Researcher: A methionine sits on a helix in the middle of this site, on a MoaD/ThiS family protein from Rheinheimera. The binder is a nanobody, numbered sequentially along its chain.

Target: MNQAPVTEVLFFASLREAMQIGNLKLTLTKPVEVKDLILMIAGQSALFAAALTERELLVAINEQLASQQSMVQPGDTIALFPPVTGG

Starting nanobody: QVQLQESGGGLVQAGGSLRLSCAASGTTISNDLLGWYRQAPGKEREFVATIISSGVTNYADSVKGRFTISRDNAKNTVYLQMNSLKPEDTAVYYCAVIRRRPKITAYWGQGTQVTVSS

A model of the two together, with the target as the first chain:
Amino acid sequence: MNQAPVTEVLFFASLREAMQIGNLKLTLTKPVEVKDLILMIAGQSALFAAALTERELLVAINEQLASQQSMVQPGDTIALFPPVTGG
Amino acid sequence: QVQLQESGGGLVQAGGSLRLSCAASGTTISNDLLGWYRQAPGKEREFVATIISSGVTNYADSVKGRFTISRDNAKNTVYLQMNSLKPEDTAVYYCAVIRRRPKITAYWGQGTQVTVSS
């Protein structure tokens, strides 16, 4: 039978280290803004909440740079990564 | 002040149902992530269910299909319907309001005990 598509969130650089995982899979029932997706992940554990609040996060949706107000569709692949320091 | 008051806990036999309620004051829940969490004796607090403002829900694998989170914005209240309860669901259940600001901040209730006898 049909299942809701899997939405995958990838964590890179120091965010990946802080999260202690490289990816997380969610089943979304409808579109959500990136900021709400981040909040949903943060709500899963204190470790995730701490990791996601350390720095501002940049986001790509399906390998294209996006914003925290961008919409995530069920089945999208989202990459989260911290901004590069030094600039 | 954000204040959260849980109710609806109690003793129930395995296979039974309970409905938890969490009334919020000092904030409007319509714009936040709302969640239920639980802590069993000797274990860390774990995620149970969340709902965001758009109505999208997320559940721990251990409760998926048995528990339903919902909210009533007019009553500023979040609910957890717990069906097909198992002894391993025994825990103190906490509701939380999680706000996005420059920094994610969680506000917690005092908890309500749920005990499921075998």

Modeller: That is the target's M40, against which the nanobody's L33, I52, V56 and N58 pack. All structures and binding effects here are computed, not measured.

Researcher: Take L to A at position 33, R to L at 100, P to G at 102 and K to R at 103. Does this design retain less affinity than the start, our reference?

Modeller: Yes, it is predicted to retain less. The nanobody's L33 in CDR1 rests on the target's L39 and M40, and R100 in CDR3 on K35. The variant has no reliable pose, and no single mutation can be blamed.

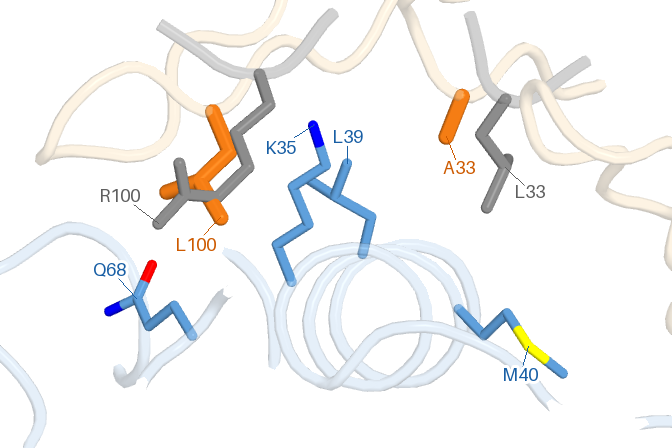
R to L at 100 and L to A at 33 near target K35, L39 and M40, with old side chains gray, new ones orange and target residues blue. Here and below, any dashes link polar atoms that lie close in one sampled model; the description keeps to bonds found in a majority of the models.

Researcher: Would L to Y at position 33 alone be a gain or a loss?

Modeller: A predicted loss, again without a dependable pose. Tyrosine may be too bulky for the space beside the target's L39 and M40.

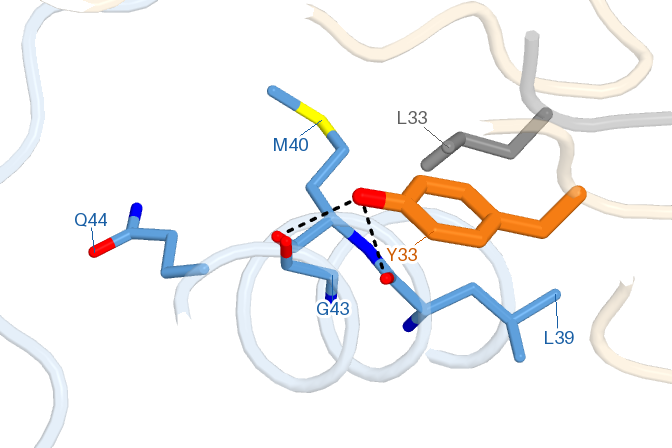
L to Y at 33 near target L39, M40 and G43.

Researcher: How do T to S at position 28, N to Y at 58, P to G at 102 and A to Y at 106 change affinity?

Modeller: They probably raise it, and this design becomes the reference. In CDR2, Y58 trades asparagine's contact with the target's M40 for packing on L26 and Q44. In CDR3, Y106 adds a hydrogen bond to the target's A42 backbone. S28 makes no lasting contact, G102 grazes the target's T53, and some packing elsewhere goes. The tyrosines plausibly help, but neither is isolated.

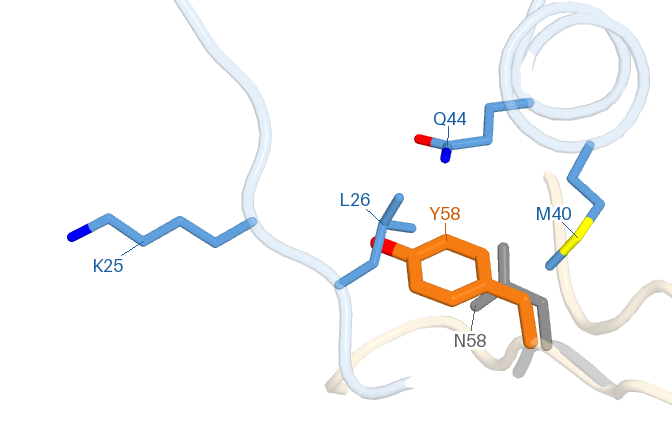
N to Y at 58 near target L26, M40 and Q44.

Researcher: Should I worry about L to P at position 33, G to F at 55, Y to N at 58 and I to M at 98?

Modeller: Yes, binding is predicted to worsen sharply, and the placement is uncertain. The ring lying on the target's L26 and Q44 is removed, while proline and the loss of glycine could distort the loops.

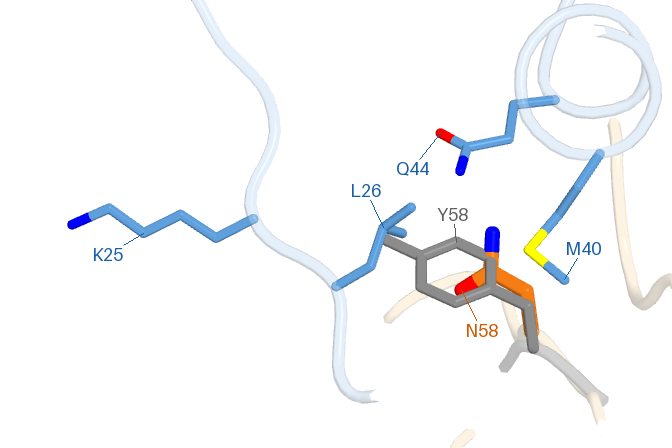
Y to N at 58 near target L26, M40 and Q44.

Researcher: Gain, loss or no change from V to W at position 56?

Modeller: A computed loss. This CDR2 valine nestles against the target's K30, V32 and M40. Tryptophan yields no settled pose, perhaps because it overfills that spot.

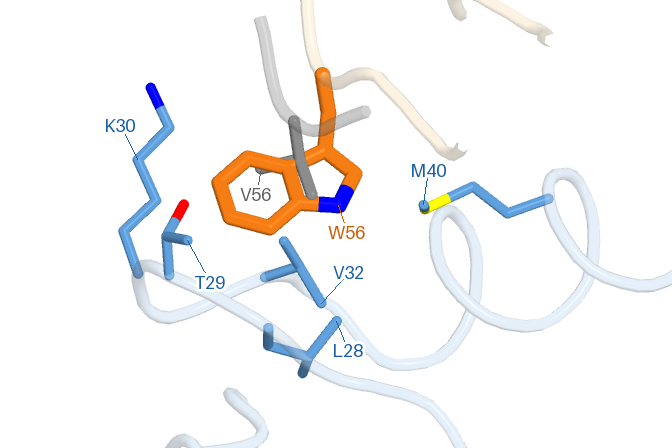
V to W at 56 near target K30, V32 and M40.

Researcher: With I to K at position 52, I to V at 98, R to Y at 100 and I to S at 104, is less affinity retained?

Modeller: Yes, far less is predicted, with no trustworthy pose. The nanobody's I52 covers the target's V32, D36 and M40, and I104 covers L39 and T53. Charged or polar replacements probably suit these largely hydrophobic patches poorly.

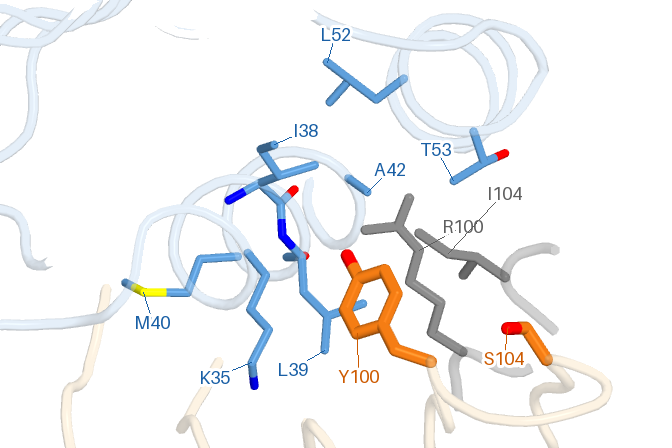
R to Y at 100 and I to S at 104, laid onto the reference pose near target L39, L52 and T53.

Researcher: Would Y to S at position 58 with I to T at 98 be a gain or a loss?

Modeller: Neither, by prediction, so the reference stays. S58 only brushes the target's L26 and Q44, and I52 leaves V32. However, T98 settles onto L39, which isoleucine merely grazes, and Y106 gains A49. These shifts may cancel, so the ring at 58 looks dispensable here.

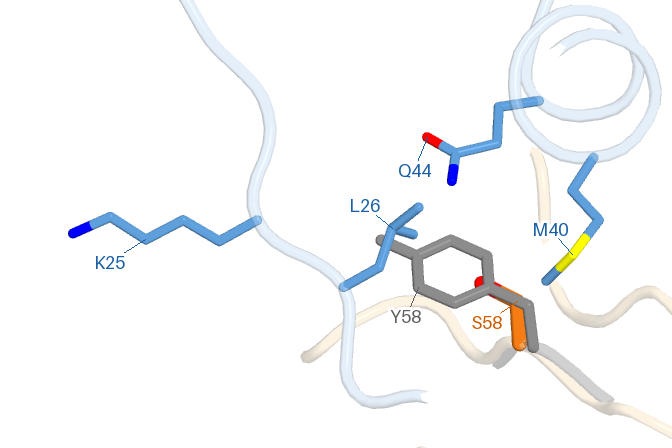
Y to S at 58 near target L26, M40 and Q44.

Researcher: How do I to T at position 52, S to V at 54, I to L at 98 and I to D at 104 change affinity?

Modeller: They probably lower it greatly, and no clear pose emerges. Both well-packed isoleucines again turn polar, and burying aspartate against the target's L39 could be especially costly.

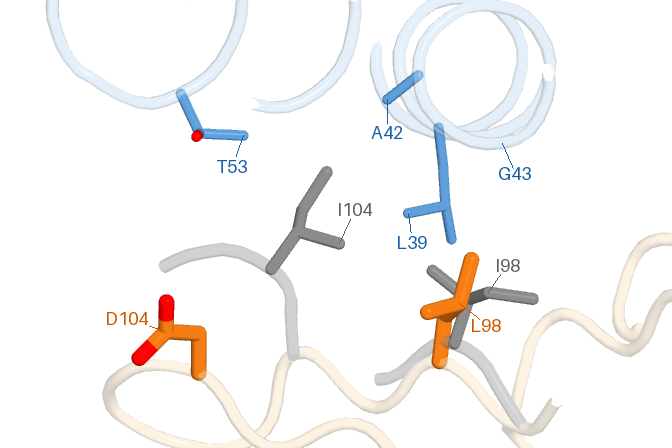
I to D at 104 and I to L at 98, laid onto the reference pose near target L39, A42 and T53.

Researcher: Might I to Y at position 52 with S to Y at 54 wreck binding?

Modeller: Yes, a large drop is predicted, with the pose unresolved. I52 lies on the target's V32, D36 and M40, while the backbone of S54 hydrogen-bonds to K30. Two rings may crowd this close approach.

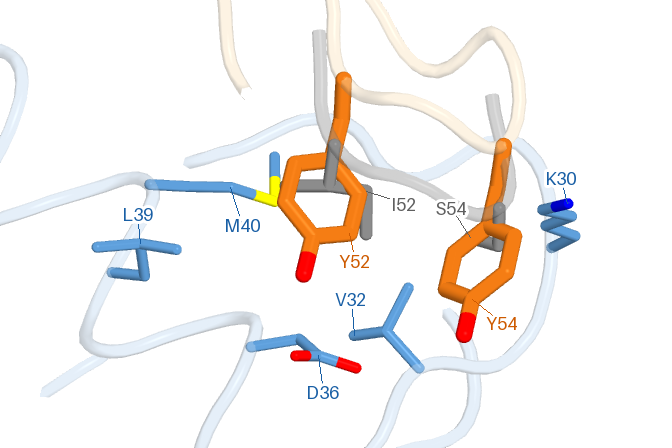
I to Y at 52 and S to Y at 54 near target K30, V32 and M40.

Researcher: Gain, loss or no change from L to P at position 33, S to Y at 54, Y to K at 58 and G to T at 102?

Modeller: A modelled loss. The first three alter residues touching the target's L39, K30 and Q44 respectively, but without a credible pose the cause stays open.

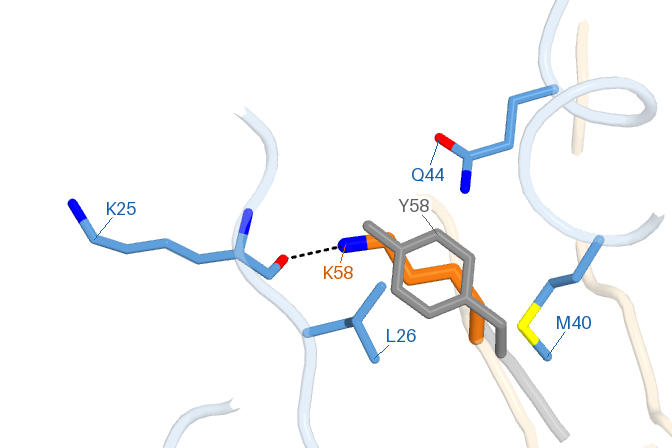
Y to K at 58 near target L26, M40 and Q44.

Researcher: Does the design with S to N at position 54 and T to A at 57 retain less affinity?

Modeller: No, it is predicted to hold much more, and becomes the reference. N54 keeps the backbone hydrogen bond to the target's K30 and adds one to the backbone of P31, while position 57 gives up a faint touch on M40. Asparagine's longer polar reach is the likelier explanation, though the mutations come together.

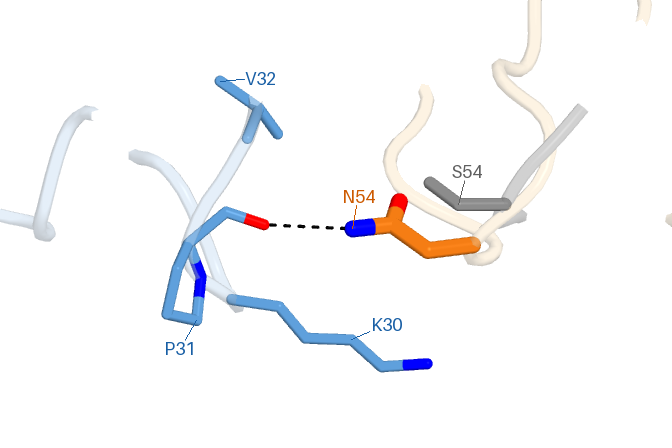
S to N at 54 near target K30, P31 and V32.

Researcher: Would R to N at position 100 with G to Y at 102 be a gain or a loss?

Modeller: A large predicted loss. R100 now rests on the target's T53, whereas N100 moves to L39 and Y102 finds no steady partner. The distant bond from N54 to the target's P31 also disappears, as does packing by I52 on V32 and I98 on L39, suggesting the whole nanobody shifts.

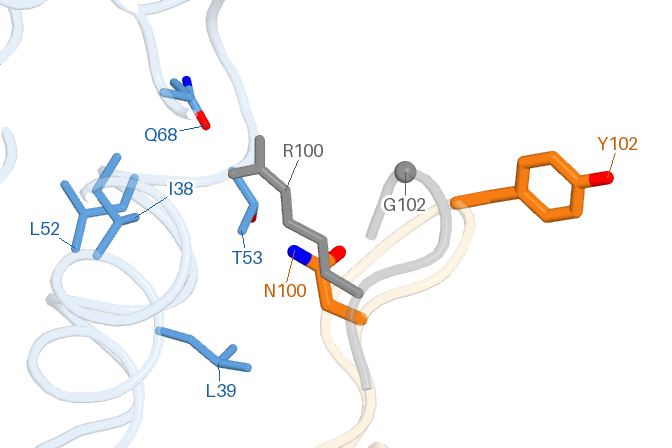
R to N at 100 and G to Y at 102 near target L39, L52 and T53.

Researcher: How does R to Y at position 100 alone change affinity?

Modeller: It probably lowers it steeply, leaving no convincing pose. Arginine's flexible, charged chain may fit beside the target's T53 in a way a rigid ring cannot.

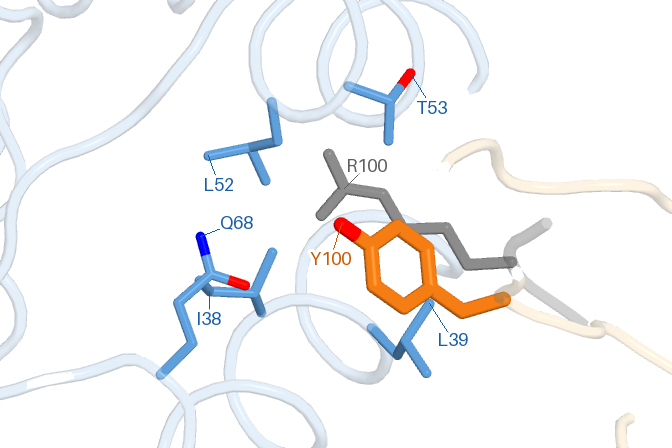
R to Y at 100 near target L39, L52 and T53.

Researcher: Should I worry about L to A at position 33 by itself?

Modeller: No, it should enhance predicted binding greatly, and this is the new reference. A33 keeps the target's L39 but releases M40. The nanobody's F47, T50 and I98 now pack on the target's G43, although I98 leaves L39 and I104 leaves A49. Glycine has no side chain, so trimming position 33 may let the nanobody sit closer on that helix. The earlier loss involving A33 may reflect its companion mutations or the different background.

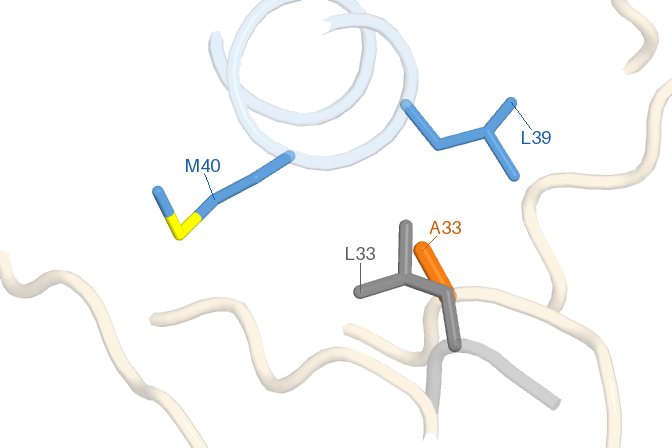
L to A at 33 near target L39 and M40.

Researcher: Gain, loss or no change from R to F at position 100 with K to Y at 103?

Modeller: A large computed loss, without a firm pose. R100 now hydrogen-bonds to the backbone of the target's T53 and E54 and packs on R55, while K103 only skims T53. Phenylalanine's ring cannot supply such bonds.

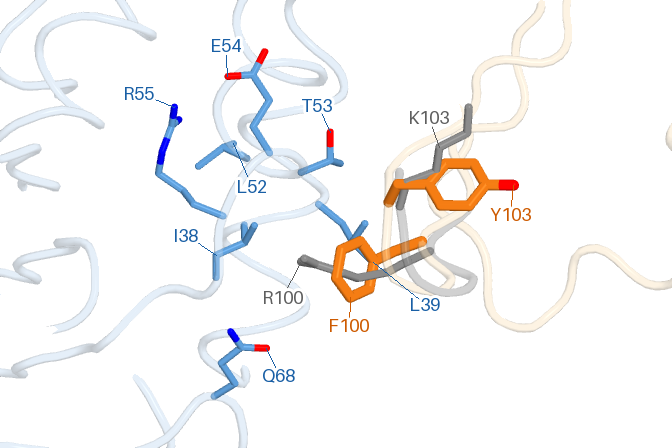
R to F at 100 and K to Y at 103 near target T53, E54 and R55.

Researcher: Is less affinity retained with N to W at position 54, G to W at 102, I to N at 104 and Y to T at 106?

Modeller: Yes, far less is expected, and the placement is unreliable. In the reference, N54 bonds to the target's P31, I104 packs on L39, A42, L52 and T53, and Y106 bonds to the backbone of A42, G43 and S45. All are replaced together, so their shares are unknown.

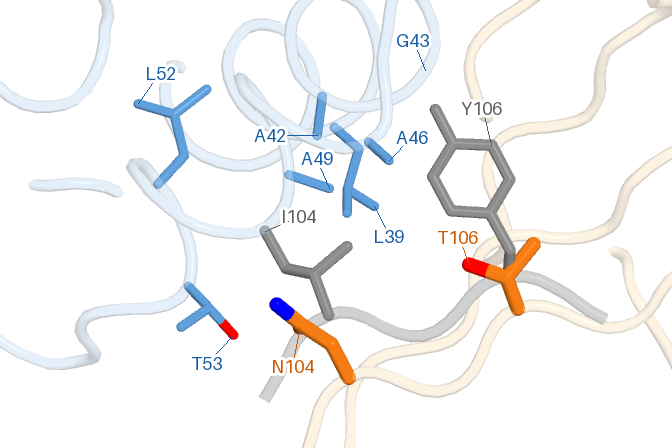
I to N at 104 and Y to T at 106, laid onto the reference pose near target L39, A42, G43 and T53.

Researcher: Which design is best overall?

Modeller: The one carrying S28, A33, N54, A57, Y58, G102 and Y106. It has a confidently modelled interface and is predicted to bind far better than the start.

Final nanobody: QVQLQESGGGLVQAGGSLRLSCAASGTSISNDALGWYRQAPGKEREFVATIISNGVAYYADSVKGRFTISRDNAKNTVYLQMNSLKPEDTAVYYCAVIRRRGKITYYWGQGTQVTVSS

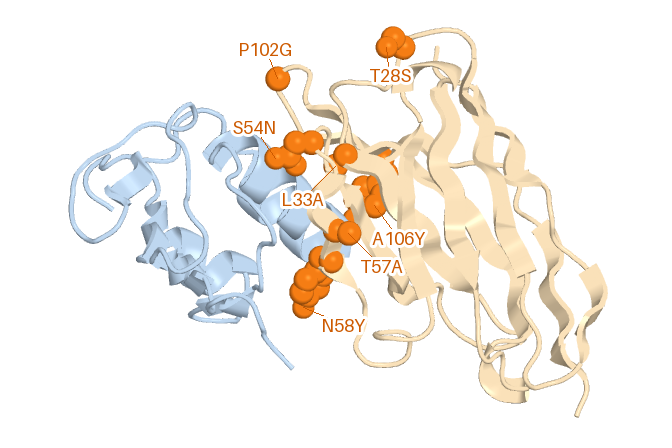
The final complex, with the target pale blue, the nanobody pale orange and side chains that differ from the start as orange spheres.

Researcher: So what does this target want from a binder?

Modeller: The predictions favor a close fit along its helix from L39 to Q44. On the nanobody, that means a small residue at 33, framework Y37 and F47 near the target's G43, and aliphatic side chains at 52, 56 and 104. They also favor hydrogen bonds to exposed target backbone, from asparagine at 54, arginine at 100 and tyrosine at 106. Position 58 seems more tolerant. They argue against aromatic rings at 33, 56 and 100 and, on evidence from combined mutations only, against rings at 52 and 54 or polar residues at 52 and 104.